The target is the ribonuclease P protein component from Candidatus Curtissbacteria.

Target sequence: MLPSKSRLKTSFFRSESKKYKKRVWGKNIVLSFEKGSGQLKAGVVVSKKIAALATRRNRIKRMIYESLRGYQDKLNGDLVIIVKEDLADLKKAEVEKILQPLLKKLI

Starting nanobody, numbered sequentially along the chain: QVQLQESGGGLVQPGGSLRLSCAASGSDFEVLIMGWYRQAPGKQRELVAAILGDSMIYYADSVKGRFTISRDNAKNTVYLQMNSLKPEDTAVYYCTAEDLLRNKLYWGQGTQVTVSS

Predicted complex (target, then binder):
């Protein structure tokens, strides 16, 4: 499981050009990735608009972070995952099936 | 379109505290990277702090331990609590919002912070 407290690099927080961040659009999830050196750092955004209860948002984040474990050695850089639908009723395996094809586009 | 309204700047003595606020409108606030840049006279502007979501936070080394960024999603507002202020913190502070879904960066008009005896 990736650390949930990962710090994104300064360049990720300062982007005035989309050529520095690659975006991958899925039905339920958008990935924003900035390739860099070092280990994969990741953050997950689930707004109250998507899931009003904090317990649901935390479950979604947990399943997504767990799905990233296999990519720590395959992706180097900063990844933000923006959740577009309430996924809290899905099983972890179903979340992995949603994420895997999107993550493969970043490799 | 995102519009940003800053407030809270002013004159303060060294060692003092000040809290900047920035209200955002026009987009889903929770998916914005909210941030604060500053520009001192004759210097390049620099990123001071940024926050995405509830736990992805950046601070410049020069302000770590003294400044705290936070957000209130119910009010669509980001705050910068500035403690232990030094004359070197004197600058115009700009609120920023980056909309990752639209790949756009928005700037406020800036608020002056002056740390002087």

All structures and binding outcomes here are computed rather than measured.

Round 1 mutates R to K at position 102, in the binder's CDR3, where the arginine only grazes target R23. Predicted binding is essentially unaffected, so the starting design remains the template, the design on which new mutations are made. The lysine keeps both the positive charge and the marginal contact, which probably explains the tie.

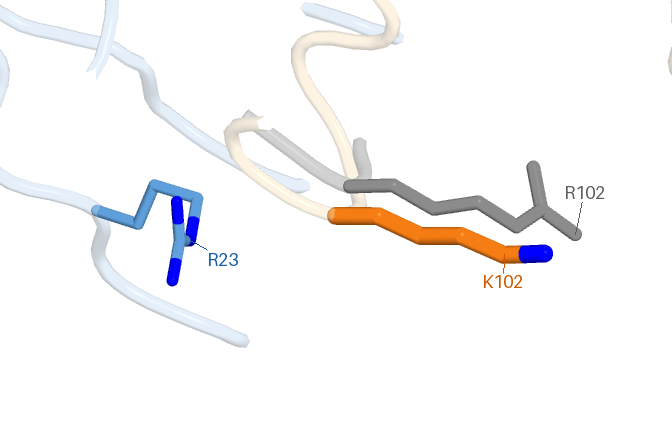
R to K at position 102 near target R23, with the old side chain gray, the new one orange and target residues blue. Here and below, any dashes link polar atoms that lie close in one sampled model; the text counts only contacts that most of the models share.

Round 2 changes N to L at position 103, a CDR3 residue resting against target K18. The mutation appears to have little effect on modelled binding and is not kept. The leucine lies against target K21 and R23, and binder L100 picks up target F12. Lysine and arginine have long hydrocarbon stems that can support a leucine, so one modest contact may simply replace another.

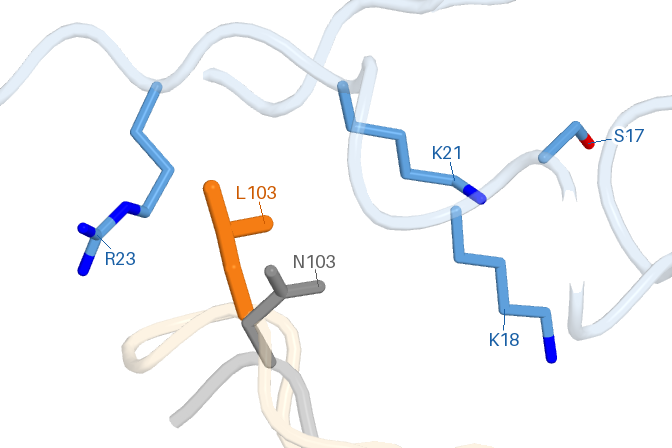
N to L at position 103, with target K18, K21 and R23.

Round 3 makes Y to N at position 58 in CDR2, where the ring sits against target T10 and F13. The change is predicted to be about neutral for affinity, and the template stands. The asparagine touches both residues and adds a hydrogen bond to the backbone of target T10, perhaps making up for the lost ring.

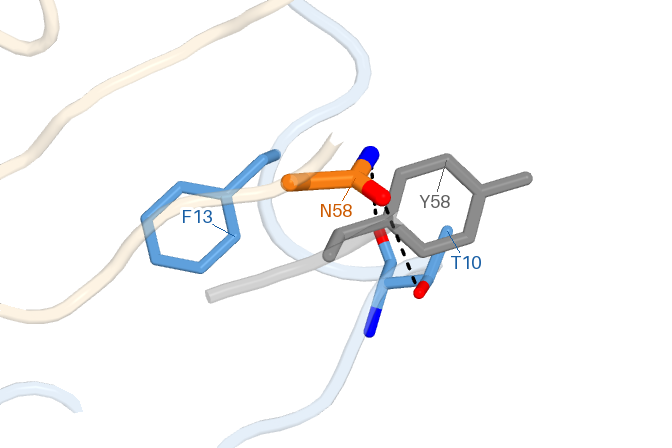
Y to N at position 58, with target T10 and F13.

Round 4 combines D to E at position 28, L to A at position 52 and L to F at position 100. Binder D28 skims target S47 and K49, while binder L52 covers target V45 and V80. Binder L100 contacts target K21 and I82 and makes a backbone hydrogen bond to target R23. With these mutations in place, predicted engagement is far worse than the template's, and they are dropped. The complex can no longer be modelled reliably. Alanine may leave a hydrophobic patch uncovered and phenylalanine may crowd its site, but the effects cannot be separated.

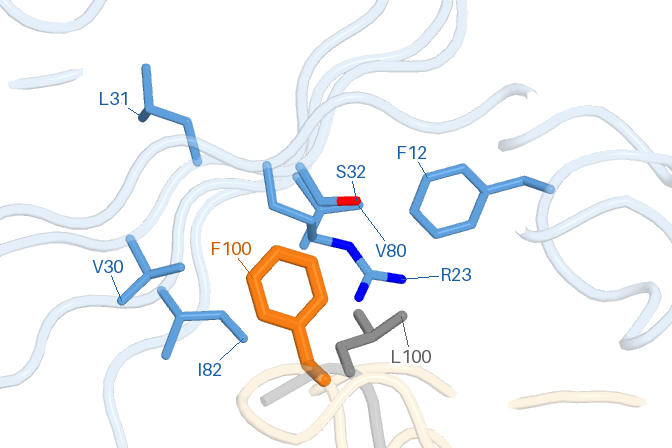
L to F at position 100, with target R23, V30, S32, V80 and I82.

Round 5 pairs V to T at position 31 with L to I at position 100. The CDR1 valine just reaches target V45 and I82, and the leucine meets target K21, R23 and I82. This variant is predicted to bind more tightly and becomes the template. Binder T31 now rests on target I82, and binder I100 on target R23, S32 and I82. Elsewhere, binder D28 gains a hydrogen bond to target S47, binder E98 gains a salt bridge to target R23, and binder L101 trades packing on target W25 for a backbone hydrogen bond. The pair may seat both loops better on the target's strands, though neither mutation can be credited alone.

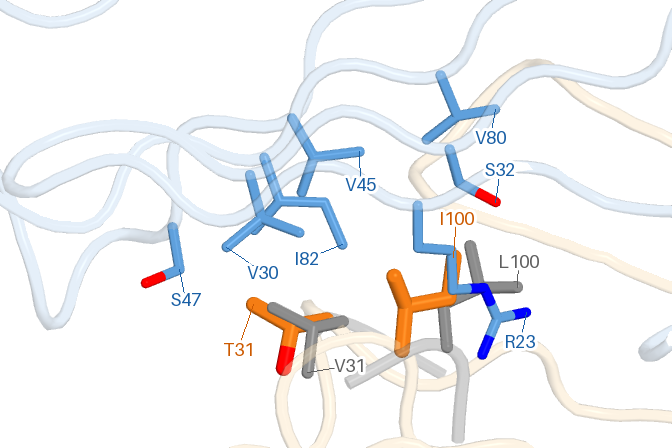
L to I at position 100 and V to T at position 31, with target R23, S32, V45 and I82.

Round 6 brings L to I at position 52, S to R at position 55 and E to Y at position 98. The leucine covers target V45 and V80, the serine brushes target K5, and the glutamate forms salt bridges with target K21 and R23. Predicted binding suffers greatly, and the template is unchanged. The binder shifts, taking its I52 to target L8, F12 and F13, while its R55 finds no stable partner. The tyrosine offers a hydrogen bond to target K21 in place of the salt bridges, a plausible part of the loss.

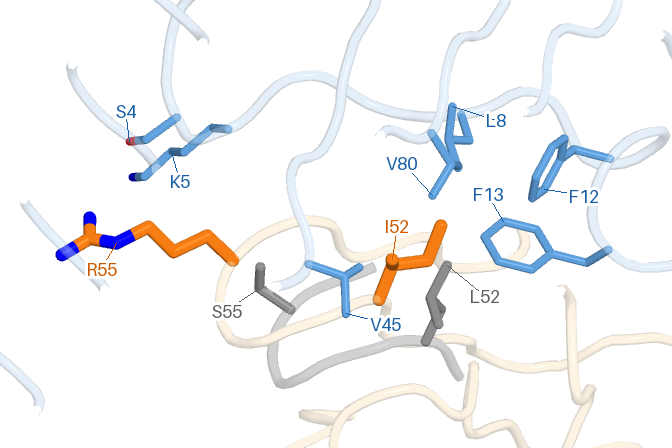
L to I at position 52 and S to R at position 55, with target K5, L8, F12, F13, V45 and V80.

Round 7 makes T to I at position 31, L to G at position 101 and L to Q at position 105. Binder T31 touches target I82, and binder L105 touches target S15. Binder L101 lies across target V30, I82 and K84, with a backbone hydrogen bond to target W25. The set appears to impair modelled binding and is discarded. The isoleucine still meets target I82, and the glutamine adds a hydrogen bond to target S15. Glycine keeps the backbone bond but has no side chain to pack, making it a likely contributor.

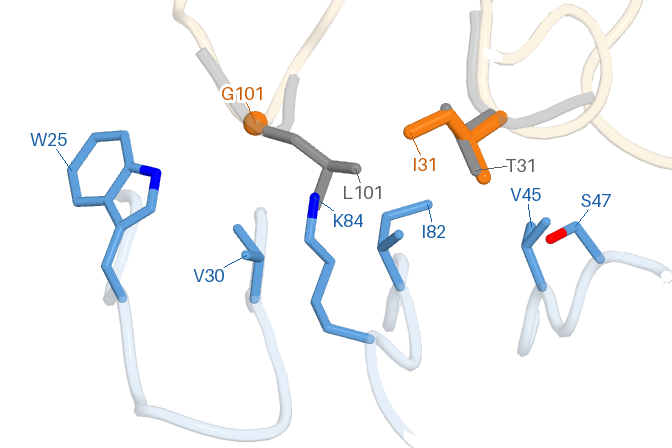
L to G at position 101 and T to I at position 31, with target W25, V30, I82 and K84.

Round 8 tries E to K at position 30 with L to I at position 105. The glutamate sits against target S47 and K48, hydrogen bonding to the latter's backbone, and the leucine touches target S15. The pair is predicted to reduce affinity sharply and is not kept. No dependable binding geometry emerges. Charge reversal near target K48 and K49 could be repulsive, although it is not tested alone.

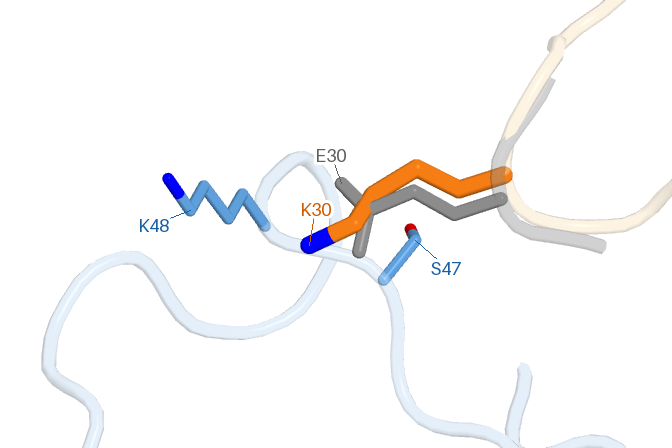
E to K at position 30, with target S47 and K48.

Round 9 changes T to M at position 31, which contacts target I82, and L to I at position 52, which contacts target V45 and V80. With both in place, the target is expected to be engaged less well, so the template stays. The methionine moves to target S47 and the isoleucine to target F12 and F13, while hydrogen bonds to target S47 and W25 disappear. New framework contacts with target E16 apparently cannot replace the hold on the strands.

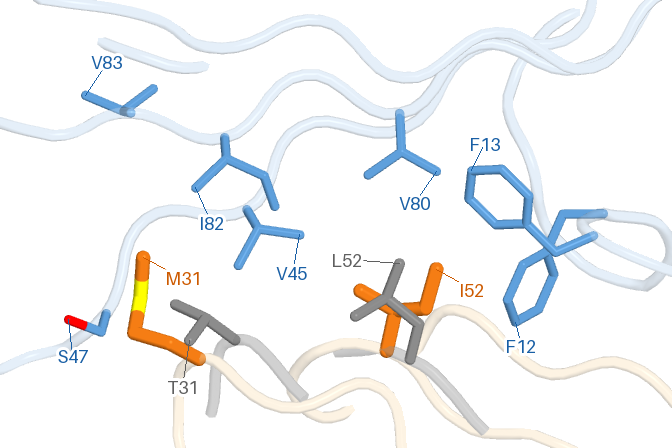
L to I at position 52 and T to M at position 31, with target F12, F13, V45, S47, V80 and I82.

Round 10 joins L to I at position 52 with Y to R at position 58. The leucine lies on target V45 and V80, the tyrosine on target T10 and F13. The variant is computed to bind less tightly than the template and is set aside. The arginine forms salt bridges with target E34 and D78 but approaches the positive target K19. The isoleucine retains only target V80, and binder T31 leaves target I82. These costs, along with lost contacts at target W25, may outweigh the new charge pairs.

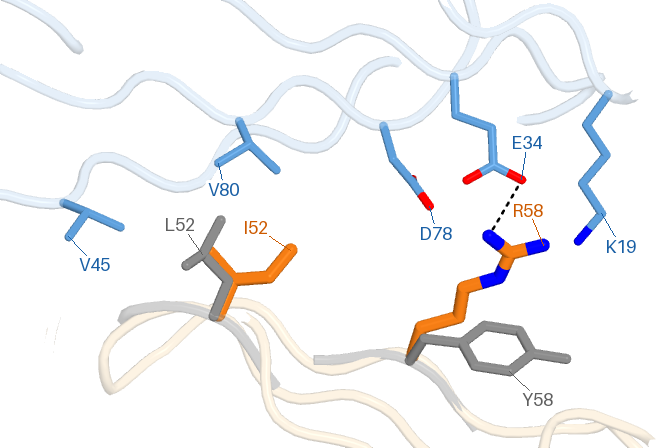
Y to R at position 58 and L to I at position 52, with target K19, E34, D78 and V80 and the old binder overlaid on the new pose.

Round 11 mutates N to R at position 103. In this template the asparagine hydrogen bonds to target R23, makes a backbone hydrogen bond to target K18 and leans on target W25. Predicted binding suffers, and asparagine stays. The arginine bonds to the backbone of target K21 but puts its charge beside target R23, which loses its salt bridge to binder E98. Repulsion is a reasonable inference, since uncharged leucine is tolerated here in round 2.

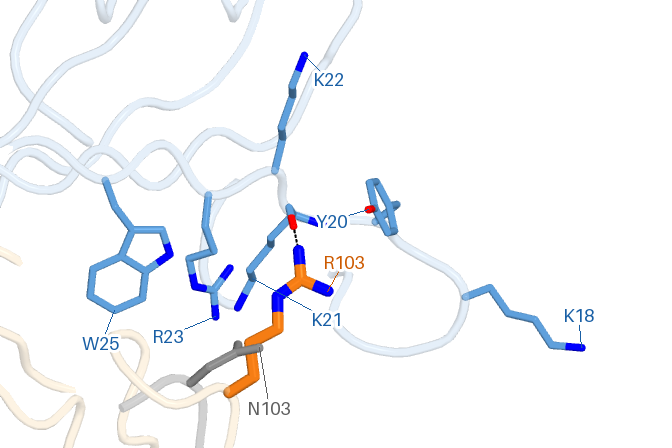
N to R at position 103, with target K18, K21, R23 and W25.

Round 12 combines Y to K at position 58, E to D at position 98 and L to F at position 105. The tyrosine contacts target T10 and F13, the glutamate pairs with target K21 and R23, and the leucine touches target S15. Together they appear to improve modelled binding, and all three enter the template. In a shifted pose, binder K58 forms salt bridges with target E34 and D78, the aspartate keeps both basic partners, and the phenylalanine only grazes target S15. Binder E30 loses its hydrogen bond, and binder I33 leaves target F13. Lysine may help by reaching the acidic pair without arginine's approach to target K19, but its share is not isolated.

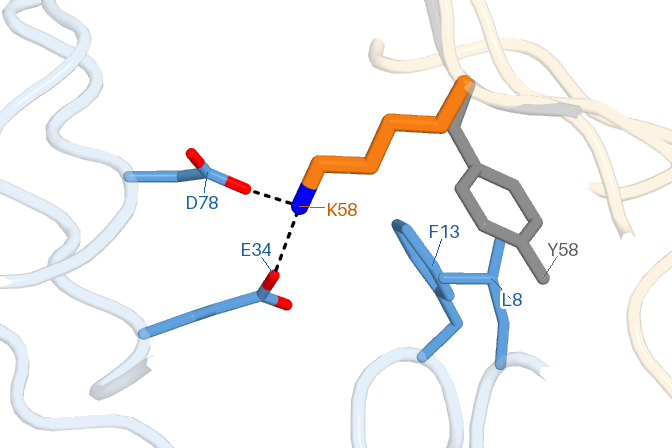
Y to K at position 58, with target F13, E34 and D78 and the old binder overlaid on the new pose.

Round 13 makes D to E at position 28 and N to H at position 103. The aspartate hydrogen bonds to target S47, and the asparagine bonds to target R23 while resting on target W25. The change is predicted to be strongly affinity-reducing and is dropped. The binder shifts, with the glutamate keeping its bond and adding target K49. The histidine loses the bond to target R23, and binder I100 leaves target V80, though these differences hardly explain so large a loss.

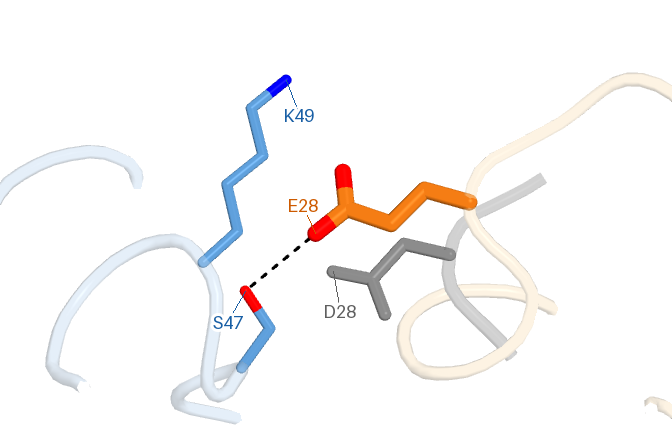
D to E at position 28, with target S47 and K49.

Round 14 introduces I to L at position 33, M to I at position 56 and F to R at position 105. Binder I33 has no consistent contact, binder M56 spans target A42, G43 and V80, and binder F105 skims target S15. With these in place, modelled engagement is far worse, and the template holds. The leucine meets target F12 and F13, the new isoleucine meets target L8 and G43, and the arginine pairs with target E16 but nears target K21. The accompanying shift breaks the salt bridges of binder K58, which may account for much of the damage.

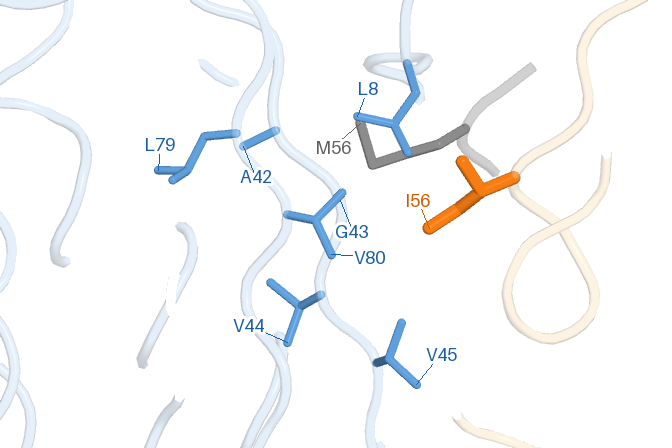
M to I at position 56, with target L8, A42, G43 and V80.

Round 15 changes I to Y at position 100, which nestles among target R23, S32, V80 and I82. The variant is predicted to bind far less tightly, so isoleucine stays. No trustworthy pose is found. As this mutation stands alone, the likeliest reading is that the site cannot accommodate a large aromatic ring, consistent with the phenylalanine in round 4.

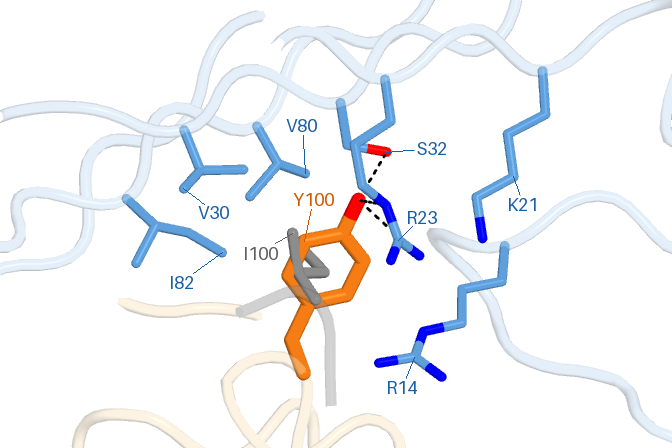
I to Y at position 100, with target R23, V30, S32, V80 and I82.

Round 16 pairs T to I at position 31 with N to W at position 103. The threonine touches target I82, and the asparagine target R23 and W25. Computed binding suffers badly, and neither mutation is kept. The tryptophan contacts both partners but lacks the hydrogen bond, and the isoleucine only brushes target V45, S47 and I82. Added bulk may unseat the loops, since the pose shifts and binder L101 loses target I82.

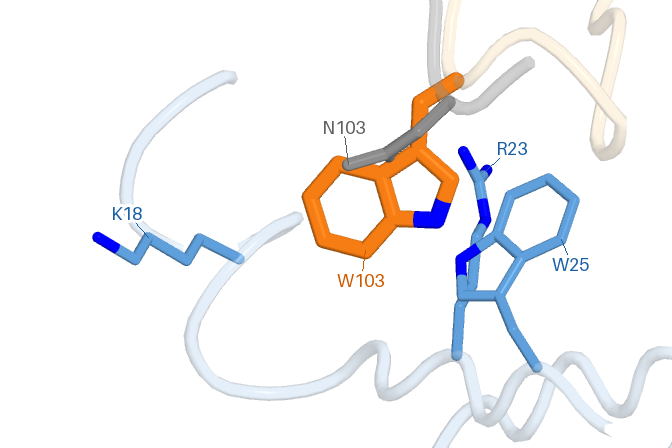
N to W at position 103, with target K18, R23 and W25.

Round 17 makes D to P at position 28, T to I at position 31 and L to F at position 101. The aspartate bonds to target S47, the threonine touches target I82, and the leucine covers target V30, I82 and K84. The trio appears to impair predicted binding severely and is discarded. The binder's placement is too uncertain to read contacts, but proline cannot supply the side-chain hydrogen bond, and two larger residues may crowd target I82.

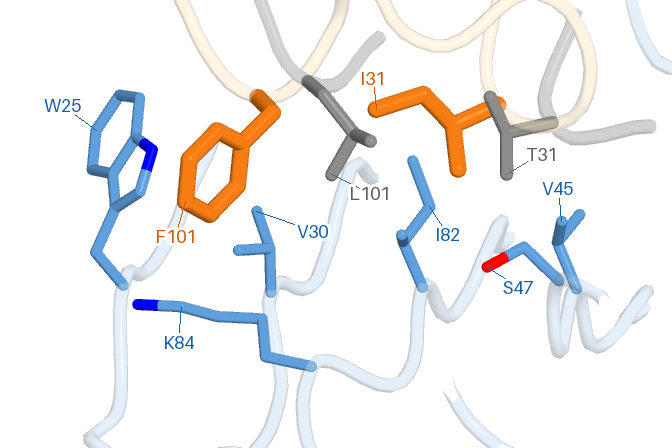
L to F at position 101 and T to I at position 31, with target W25, V30, I82 and K84.

Round 18 mutates G to T at position 53, a CDR2 residue with no persistent target contact. The change is predicted to enhance affinity and joins the template. The threonine scarcely reaches target V45, but the pose shifts: binder D28 gains target K49, and binder E30 regains its hydrogen bond to the backbone of target K48. The benefit is probably indirect, perhaps because replacing a flexible glycine restrains the loop.

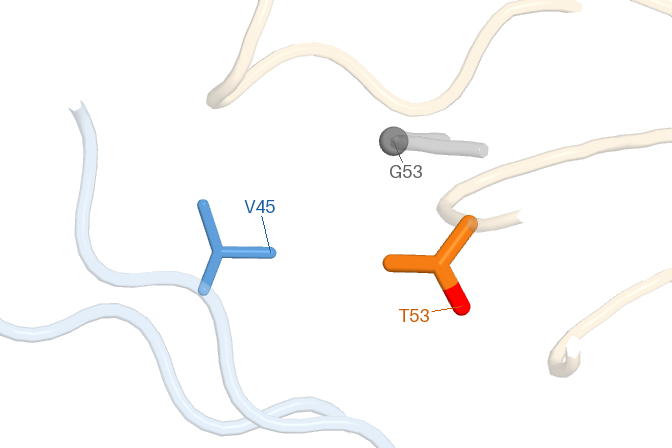
G to T at position 53, with target V45.

Round 19 tests L to I at position 52 alone, where the leucine covers target V45 and V80. The variant is expected to bind about as tightly as the template, which keeps its leucine. Isoleucine preserves both contacts. This suggests that the losses in rounds 6, 9 and 10 owe more to the companion mutations or to the earlier template's setting.

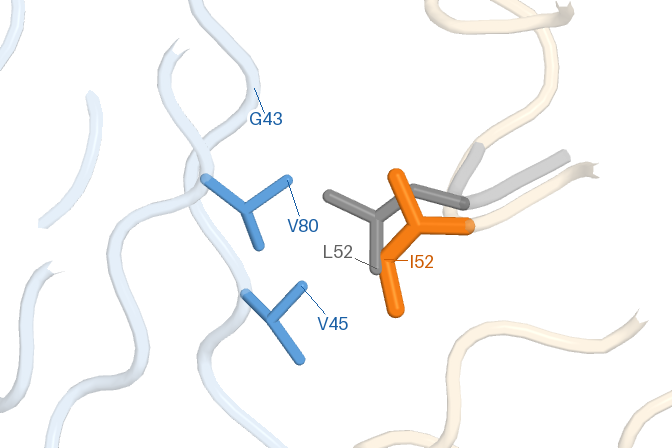
L to I at position 52, with target G43, V45 and V80.

The best design is the template from round 18, in which the binder carries T31, T53, K58, D98, I100 and F105. It is predicted to bind far better than the starting nanobody, and its interface is modelled with confidence.

Final sequence: QVQLQESGGGLVQPGGSLRLSCAASGSDFETLIMGWYRQAPGKQRELVAAILTDSMIKYADSVKGRFTISRDNAKNTVYLQMNSLKPEDTAVYYCTADDILRNKFYWGQGTQVTVSS

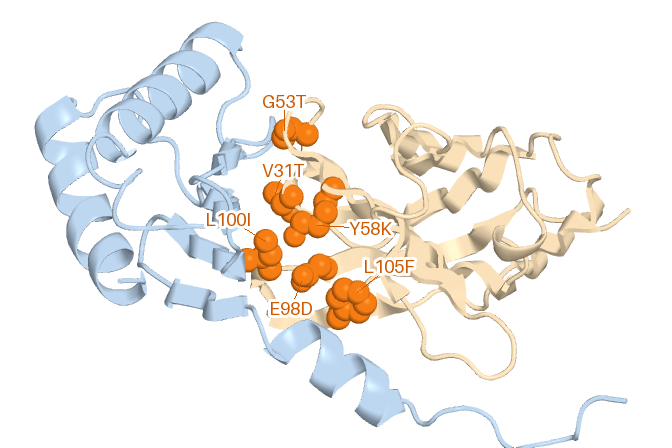
The whole final complex, with the target pale blue, the binder pale orange and side chains that differ from the start as orange spheres.

The predictions favor a binder that covers the target's exposed strands, around V30, V45, V80 and I82, with medium-sized hydrophobic side chains. Binder L52, M56, I100 and L101 do this, with the small T31 alongside. Isoleucine also serves at position 52, and threonine is preferred to glycine at position 53. Around this core, the predictions favor matched charges, with binder K58 facing target E34 and D78 and an acid at binder position 98 facing target K21 and R23. Hydrogen bonds complete the interface, from binder D28 and E30 to the target loop at S47 and K48, and from binder N103 to target R23.

The clearest things to avoid in the binder are tyrosine at position 100 and arginine at position 103, each of which lowers predicted binding alone. Evidence from combined mutations is less certain, but it argues against larger residues at position 31, tiny ones at 52 or 101, rings at 101 or 103, a positive charge at 30 and loss of the acid at 98.